The target is a B30.2/SPRY domain-containing protein from Percomorphaceae.

Target sequence: MSFFYVHVSLCLCFQDEFRYVSSFRLDHGGEQRLKPGLRKYSRDLKLDTNSVHRKLKLSDNNRRVTAVTEEQPYPDHPERFEYWLQLLCTNGLTGRCYWEVEWSGEVHVSVTYRGVTGRGGSNDSRFGVNGQSWSLRCSNAGQYSVCHDNRRTDLASSSSSSVSNRAAVYVDCPAGTLSFYRVSSDTLIHLHTFNTTFTEPLYPGFWLLSYGSSVSLCSL

Starting minibinder sequence: QLSEIEKLKKALLALKKQLKTIKKEKKEAKKNKKKGKDDNNKLFFLDDDIKQLKFQMKSLTDKAKKQPPENAKFIKETLKKMFKEIKKLEN

Predicted complex (target, then binder):
């Protein structure tokens, strides 16, 4: 009777939350304990050949992008970034999604609505400086910042001597949360969480700031 | 060869325009800050603009080095001046 309230298998309407009280799989530990639970939301992503700036070279079956000085012979496309050295992934994401990237140099690891695609040099097409995009700014010096809506918040430095240049992103679209982590020895270290309301599908995206910067989508 | 050097000169002009715009925006943002207007967000993101401009200038430098020295001298000298201007902006 009262124990059915805590029953993990009982089903209640709506939102069935009450039927599955104990099946609310909330990992209540710190950020370190959430990593195994988040990888079940992994998505197989691909870099979008139509949005990529011509000074960004795709490789590894469209899973790696590198900032190069020689323009690539990509055709014109309405969605191609022509000013900011940016690209998107092809997948519009809804629900709960998780991915990891290996980065190098100076990059933004971003999530955005599709409307930021474009050819011009306005802030409306630039990740992190508008209300339609969110970024983790990463640097080889171990400096991290988050950017959204033309606001930049510097994060505490972490020692880079014992960590890889690997970042993780988790989005819960229904809940309106977007979380950034760095990955060290298969452990997630939380960097920042944005709380908002998402009204459109979300696209992973990247902005490469310096020559030789790179991003690789990790296989999970 | 002449077509290639003309492409490089056009790219140089585009980069000079970008530098001029960044200088203007940074000067305006500093003026607004002195007047008590909050333009800090603009100043934060101008650093990323500068990094991207420097990348494009490196790309043009590398292309100019592949040209005969007499054809590329103006381009190389102009880029050197632009790098000095950027160094002042970063201070």
């Amino acid at each position: 009777m009262s124990f059915f309230y805590v029953h993990v298998s009982l089903c209640l309407c709506f939102q069935d939350e009450f039927r599955y009280v104990s099946s609310f799989r909330l990992d209540h530990g710190g950020e370190q304990r959430l990593k195994p639970g988040l990888r079940k939301y992994s998505r197989d992503l691909k870099l979008d050949t139509n949005s990529v700036h011509r000074k960004l070279k795709l490789s590894d079956n469209n899973r790696r992008v590198t900032a190069v000085t020689e323009e690539q012979p990509y055709p014109d496309h309405p969605e191609r970034f022509e000013y900011w050295l940016q690209l998107l992934c092809t997948n519009g994401l809804t629900g709960r999604c998780y991915w990891e990237v290996e980065w190098s140099g100076e990059v933004h690891v971003s999530v955005t609505y599709r409307g930021v695609t474009g050819r011009g040099g306005s802030n409306d097409s630039r990740f992190g400086v508008n209300g339609q995009s969110w970024s983790l700014r990463c640097s080889n010096a171990g400096q991290y910042s988050v950017c959204h809506d033309n606001r930049r918040t510097d994060l505490a430095s972490s020692s880079s001597s014992s960590v890889s240049n690997r970042a993780a992103v988790y989005v819960d679209c229904p809940a309106g949360t977007l979380s950034f982590y760095r990955v060290s020895s298969d452990t997630l270290i939380h960097l920042h969480t944005f709380n908002t309301t998402f009204t459109e599908p979300l696209y992973p995206g990247f902005w490469l700031l310096s020559y030789g910067s790179s991003v690789s989508l990790c296989s999970l | 060869q002449l077509s290639e050097i003309e492409k490089l000169k056009k790219a140089l002009l585009a980069l000079k325009k970008q530098l001029k715009t960044i200088k203007k925006e940074k000067k305006e943002a500093k003026k607004n800050k002195k007047k008590g207007k909050d333009d800090n967000n603009k100043l934060f993101f101008l650093d990323d603009d500068i990094k991207q401009l420097k990348f494009q200038m490196k790309s043009l430098t590398d292309k100019a080095k592949k040209q005969p020295p007499e054809n590329a001298k103006f381009i190389k000298e102009t880029l050197k001046k632009m790098f000095k201007e950027i160094k002042k902006l970063e201070n």

All structures and binding effects described here are computed predictions, not measurements.

For Q18R and F44D together, predicted binding to the target is higher. On the binder's first helix, Arg18 keeps the glutamine's contact with target Tyr83 and also reaches Trp84 and the backbone of Gly121. On the second helix, Asp44 lies against target Arg152, as the phenylalanine did, and adds a backbone hydrogen bond. These new contacts may outweigh the like charges near each residue, though neither mutation can be credited alone. This design becomes the parent sequence.

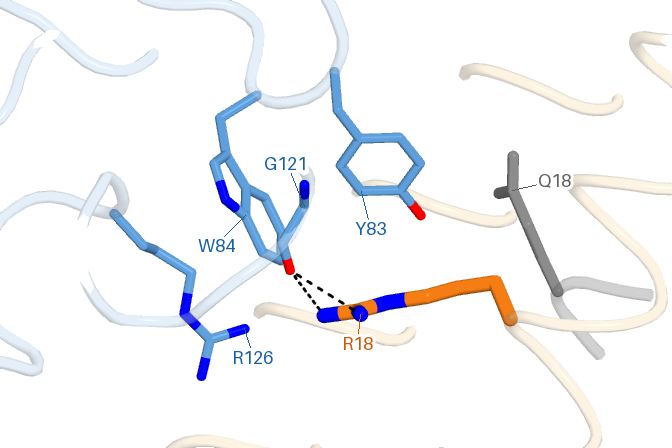
Q18R near target Tyr83, Trp84, Gly121 and Arg126, with the old side chain gray, the new one orange and target residues blue. In every panel, a dashed line is a polar contact in that particular model; the text follows the consensus of the predictions, so the two can differ.

On this prediction, N41P with D48N would make binding far weaker. No reliable pose emerges. In the parent sequence, binder Asp48 forms a salt bridge with target Arg137, hydrogen-bonds to His108 and rests against Trp207 and Leu209. Asparagine has a similar shape but no charge. Proline, replacing a residue that touches target Arg151, could also disturb the second helix. Both mutations are dropped.

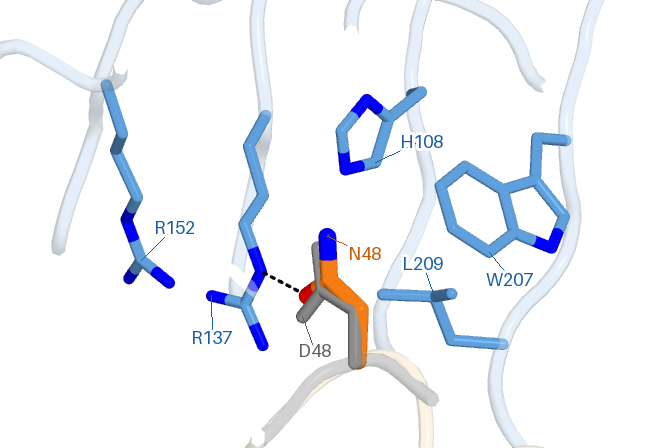
D48N among target His108, Arg137, Arg152, Trp207 and Leu209.

The predicted effect of D48L alone is strongly unfavorable for binding. Again the binder cannot be placed with confidence. Leucine might seem suited to target Trp207 and Leu209, but it can neither pair with Arg137 nor hydrogen-bond to His108. Those polar partners appear to be what matters, and Asp48 stays.

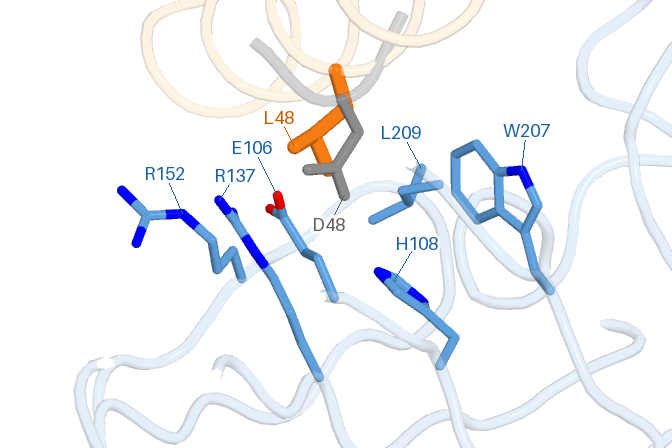
D48L among target His108, Arg137, Trp207 and Leu209.

With D44E and D48F, predicted binding weakens sharply. The model finds no dependable arrangement. Glu44 only lengthens the acid beside target Arg152, whereas Phe48 puts a large ring where a small carboxylate met Arg137 and His108. Given the leucine result, losing Asp48 is probably explanation enough. Neither mutation is kept.

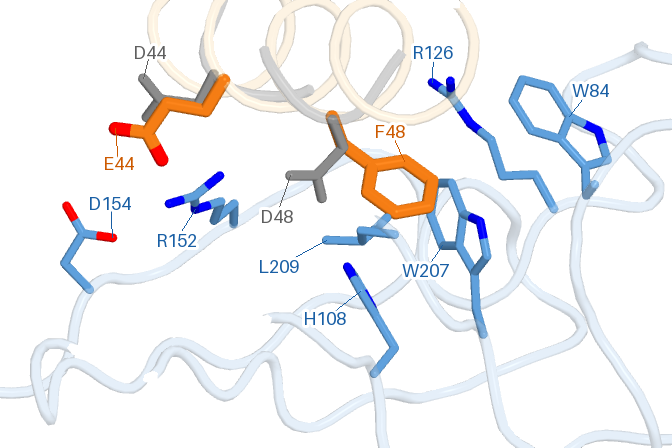
D48F and D44E laid onto the earlier design's pose, near target His108, Arg152, Trp207 and Leu209.

For K63Y, predicted binding is about steady. Binder Lys63, further along the second helix, forms a salt bridge with target Glu71, while tyrosine finds no lasting partner. That bridge may be worth little, or shifts elsewhere may compensate, such as a new pairing of binder Asp47 with target Arg152. The parent sequence stands.

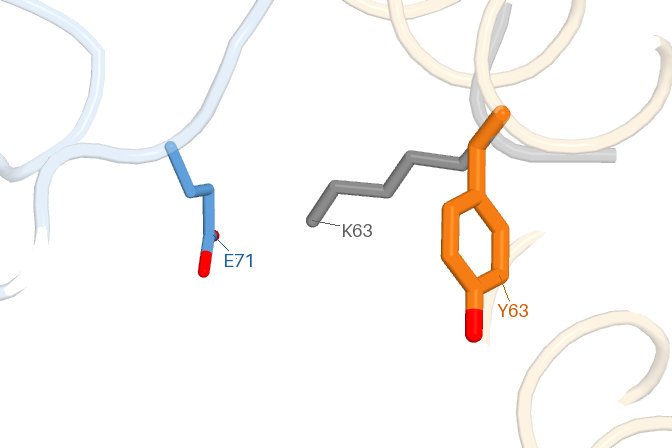
K63Y beside target Glu71.

On this prediction, D49V with K58Y would make binding weaker. Binder Val49 still touches target Trp84 and Arg126 but cannot form the aspartate's salt bridge with that arginine. Tyr58 gives up the lysine's contacts with target Thr69 and Tyr211. Either loss could account for the decline, and both mutations are discarded.

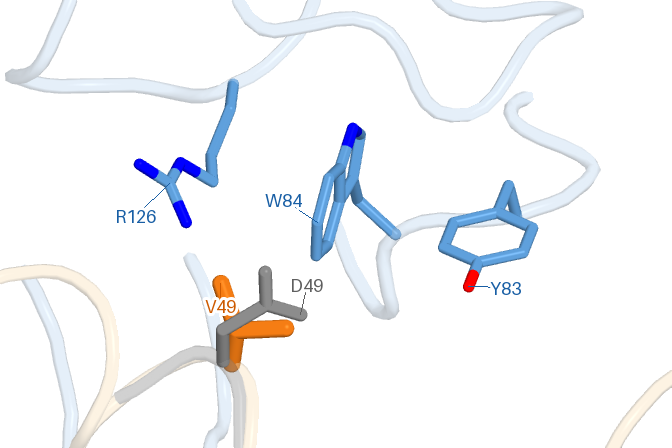
D49V near target Tyr83, Trp84 and Arg126.

The predicted effect of K42L with F55H is roughly neutral for binding. Binder position 42 has no consistent contact before or after. Binder Phe55 covers a patch formed by target Ala67, Val68, Thr69, Leu85, Ser210 and Tyr211. Histidine retains much of this packing and adds hydrogen bonds to the backbones of Val68 and Tyr211, so a smaller, polar ring appears to serve about as well. The parent sequence is unchanged.

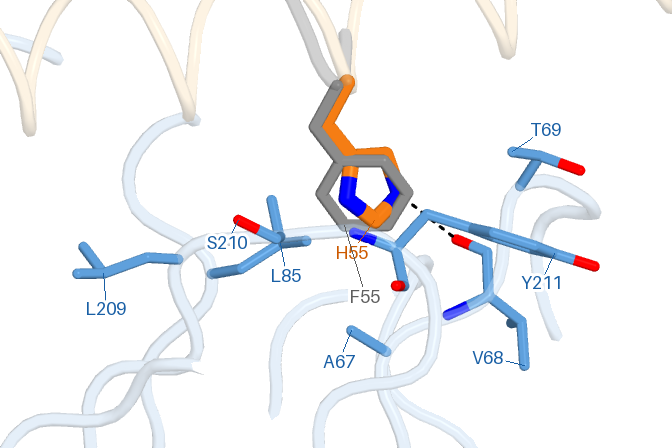
F55H against target Ala67, Val68, Thr69, Leu85 and Tyr211.

With K42I, predicted binding holds about steady. The binder's lysine has no regular partner, and isoleucine only grazes target Asn150. A hydrophobic side chain presumably finds too little surface here to bury, and Lys42 remains.

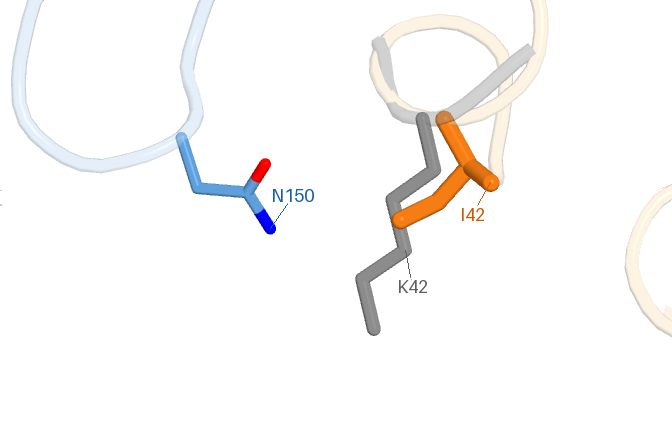
K42I beside target Asn150.

For S59Y, predicted binding is much lower. No trustworthy pose is found. Binder Ser59 sits close against target Lys55 and Thr69, hydrogen-bonding to the former and to the backbone of the latter. Tyrosine also carries a hydroxyl, but on a bulky ring that probably cannot fit. The serine stays.

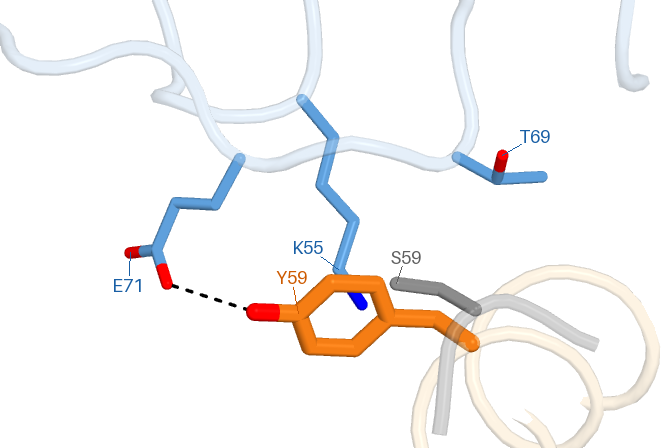
S59Y near target Lys55, Thr69 and Glu71.

On this prediction, R18E would make binding little different. Binder Glu18 trades the arginine's contacts with target Tyr83, Trp84 and Gly121 for a hydrogen bond to Tyr83, and no longer places a positive charge near Arg126. Since reversing the charge matters so little, this first-helix position seems permissive. Arg18 is retained.

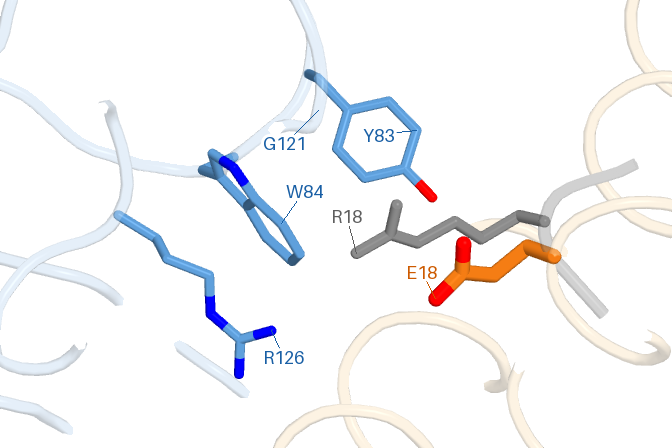
R18E near target Tyr83, Trp84, Gly121 and Arg126.

The predicted effect of Q52H is favorable for binding. Binder Gln52, on the second helix, touches target Trp84 and hydrogen-bonds to Trp207 and the backbone of Leu85. Histidine gives up those bonds and lies against Tyr83 and Trp84. A flat ring may suit this aromatic pair better than a flexible amide does. Elsewhere, binder Lys51 gains contact with target Leu209, while binder Arg18 loses its hold on Tyr83, Trp84 and Gly121. This design is the new parent sequence.

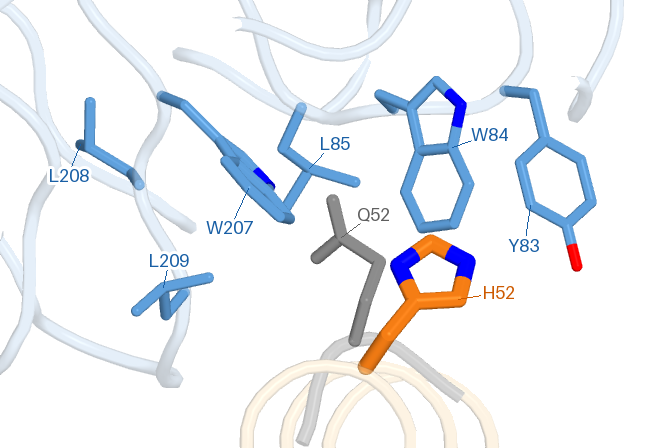
Q52H among target Tyr83, Trp84, Leu85 and Trp207.

With F55R and D62N, predicted binding weakens greatly. The binder adopts a different pose, in which neither new residue holds a contact. Gone are the packing of binder Phe55 around target Leu85 and Tyr211 and the hydrogen bond from binder Asp62 to target Thr69. A long, charged arginine is plausibly a poor match for that largely nonpolar patch, though Asn62 may contribute. Neither is carried forward.

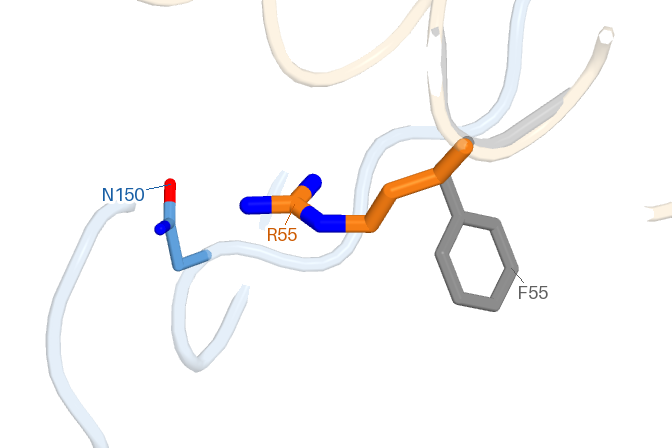
F55R with the old binder laid onto the new pose, and target Asn150 drawn.

For F55Q alone, predicted binding is far lower. The complex has no well-defined pose. Glutamine can form hydrogen bonds, as the tolerated histidine does, but offers no ring to lay against target Leu85 and Tyr211. The comparison suggests that an aromatic face is what binder position 55 needs, and the phenylalanine stays.

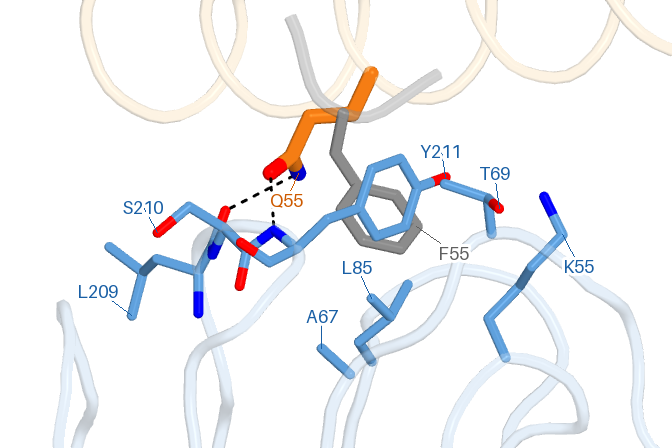
F55Q among target Ala67, Thr69, Leu85 and Tyr211.

On this prediction, D49E with K58N would make binding much weaker. Binder Glu49 preserves the salt bridge with target Arg126 and adds contact with Trp84, but Asn58 loses the lysine's contacts with target Thr69 and Tyr211. The hydrogen bond between binder Asp48 and target His108 also disappears. The longer acid may displace the helix, or Lys58 may be needed; having changed only together, positions 49 and 58 cannot be separated. The parent sequence stands.

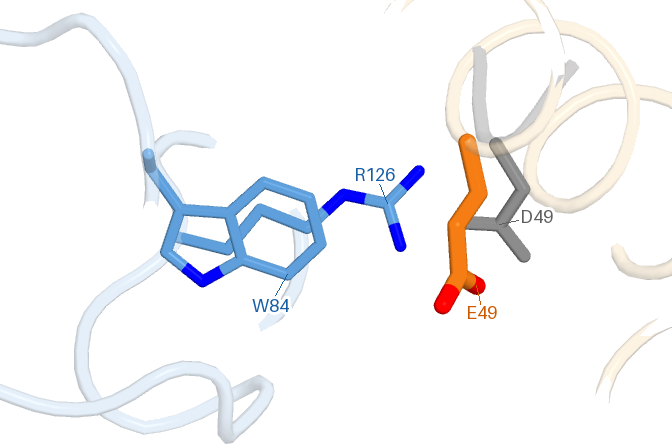
D49E beside target Trp84 and Arg126.

The predicted effect of D44E with F45M is strongly unfavorable for binding. Binder Glu44 gains a salt bridge with target Arg152, though it remains near Asp154. Binder Phe45 nestles among target Val129, Cys147, Asn150, Arg151 and Arg152, and of these methionine keeps only Val129, adding a backbone hydrogen bond to Arg126. Losing the ring's broad packing is the likelier cause, although Glu44 is never tested alone. Both mutations are dropped.

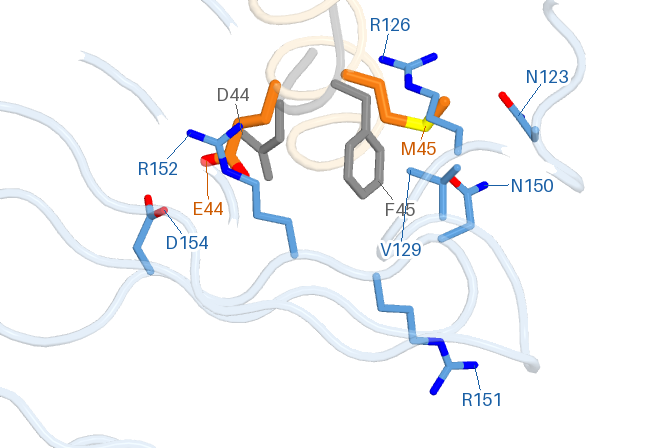
F45M and D44E near target Arg126, Val129, Asn150, Arg152 and Asp154.

With L43A and D44V, predicted binding improves. Binder position 43 has no sustained contact as either leucine or alanine. Val44 still rests on target Arg152, without the aspartate's backbone hydrogen bond but also without a negative charge near target Asp154. Binder Asn41 gains a backbone hydrogen bond to target Asn150. Relief of repulsion may help, but the alanine's share is unknown. Both mutations enter the parent sequence.

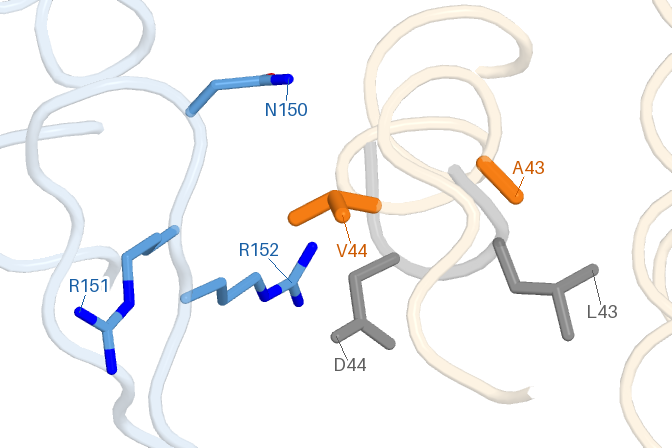
D44V and L43A near target Asn150, Arg151 and Arg152.

For F45Y and Q56H together, predicted binding is lower. Binder Tyr45 keeps the phenylalanine's contacts and adds a hydrogen bond to the backbone of target Arg151. His56 hydrogen-bonds to target Lys55 and the Tyr83 backbone, where glutamine only brushed Tyr83. These local gains do not explain the result. Losses elsewhere might, including the bridge from binder Asp47 to target Arg137 and the contact of binder Lys58 with target Tyr211. Neither mutation is kept.

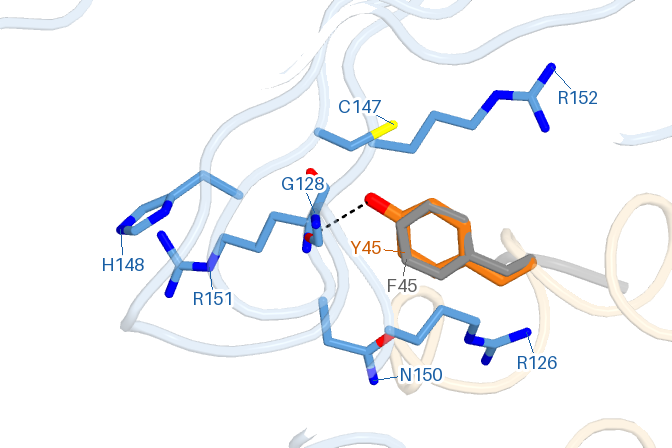
F45Y among target Cys147, Asn150, Arg151 and Arg152.

On this prediction, K51A with S59A would make binding about the same. Binder Ala51 still touches target Leu209, losing the lysine's salt bridge with Glu106 but also its repulsion from Arg137, and the two may cancel. Ala59 stays against target Thr69 without the serine's hydrogen bond to target Lys55. Set beside the tyrosine result, this suggests that small size matters more than a hydroxyl at position 59. The parent sequence is retained.

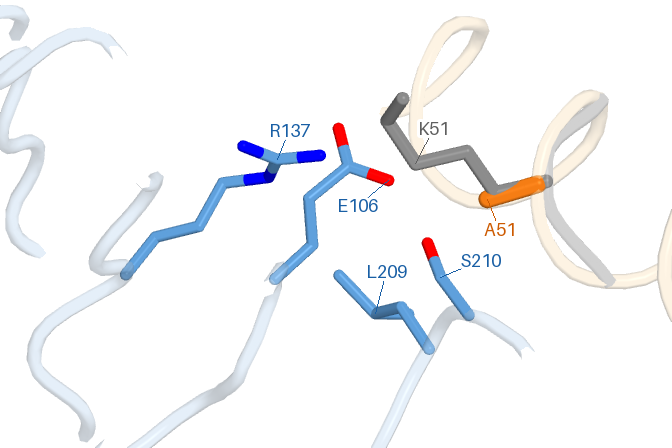
K51A near target Glu106, Arg137 and Leu209.

The best design overall is the one that adds L43A and D44V. Relative to the start it carries Q18R, L43A, F44V and Q52H, its modelled interface is confident, and its predicted binding is far stronger.

Final sequence: QLSEIEKLKKALLALKKRLKTIKKEKKEAKKNKKKGKDDNNKAVFLDDDIKHLKFQMKSLTDKAKKQPPENAKFIKETLKKMFKEIKKLEN

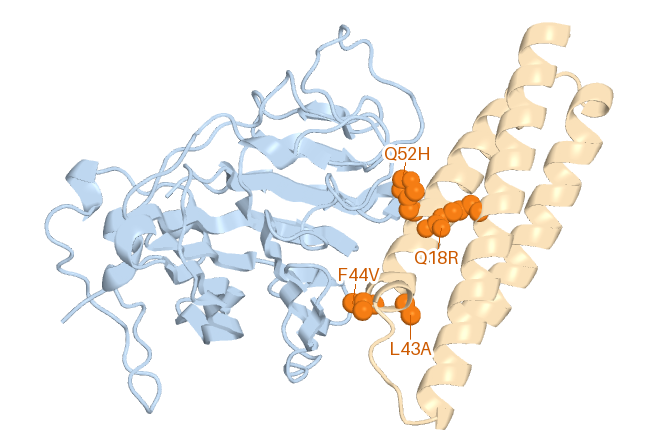
The whole final complex, with the target pale blue, the binder pale orange and side chains that differ from the start as orange spheres.

Against this target, the predictions favor a helix presenting acids and rings along one face. Binder position 48 calls for aspartate, to meet target Arg137 and His108. Position 55 needs an aromatic ring against target Leu85 and Tyr211, with phenylalanine or histidine serving. Histidine is preferred to glutamine at 52, beside target Tyr83 and Trp84, and position 59 should stay small next to target Thr69.

Evidence from paired mutations is less certain, but supports keeping binder Phe45 against target Val129 and Cys147, Asp49 opposite target Arg126, and Lys58 along target Tyr211. It also favors Val44 on target Arg152, accompanied by Ala43. Binder positions 18, 42, 51 and 63 tolerate the substitutions tried.

The predictions argue against an uncharged residue at 48, a flexible polar or charged chain at 55, and bulk at 59. They also caution against choosing mutations for added hydrogen bonds or salt bridges alone, since designs that gain them can still be predicted to bind more weakly.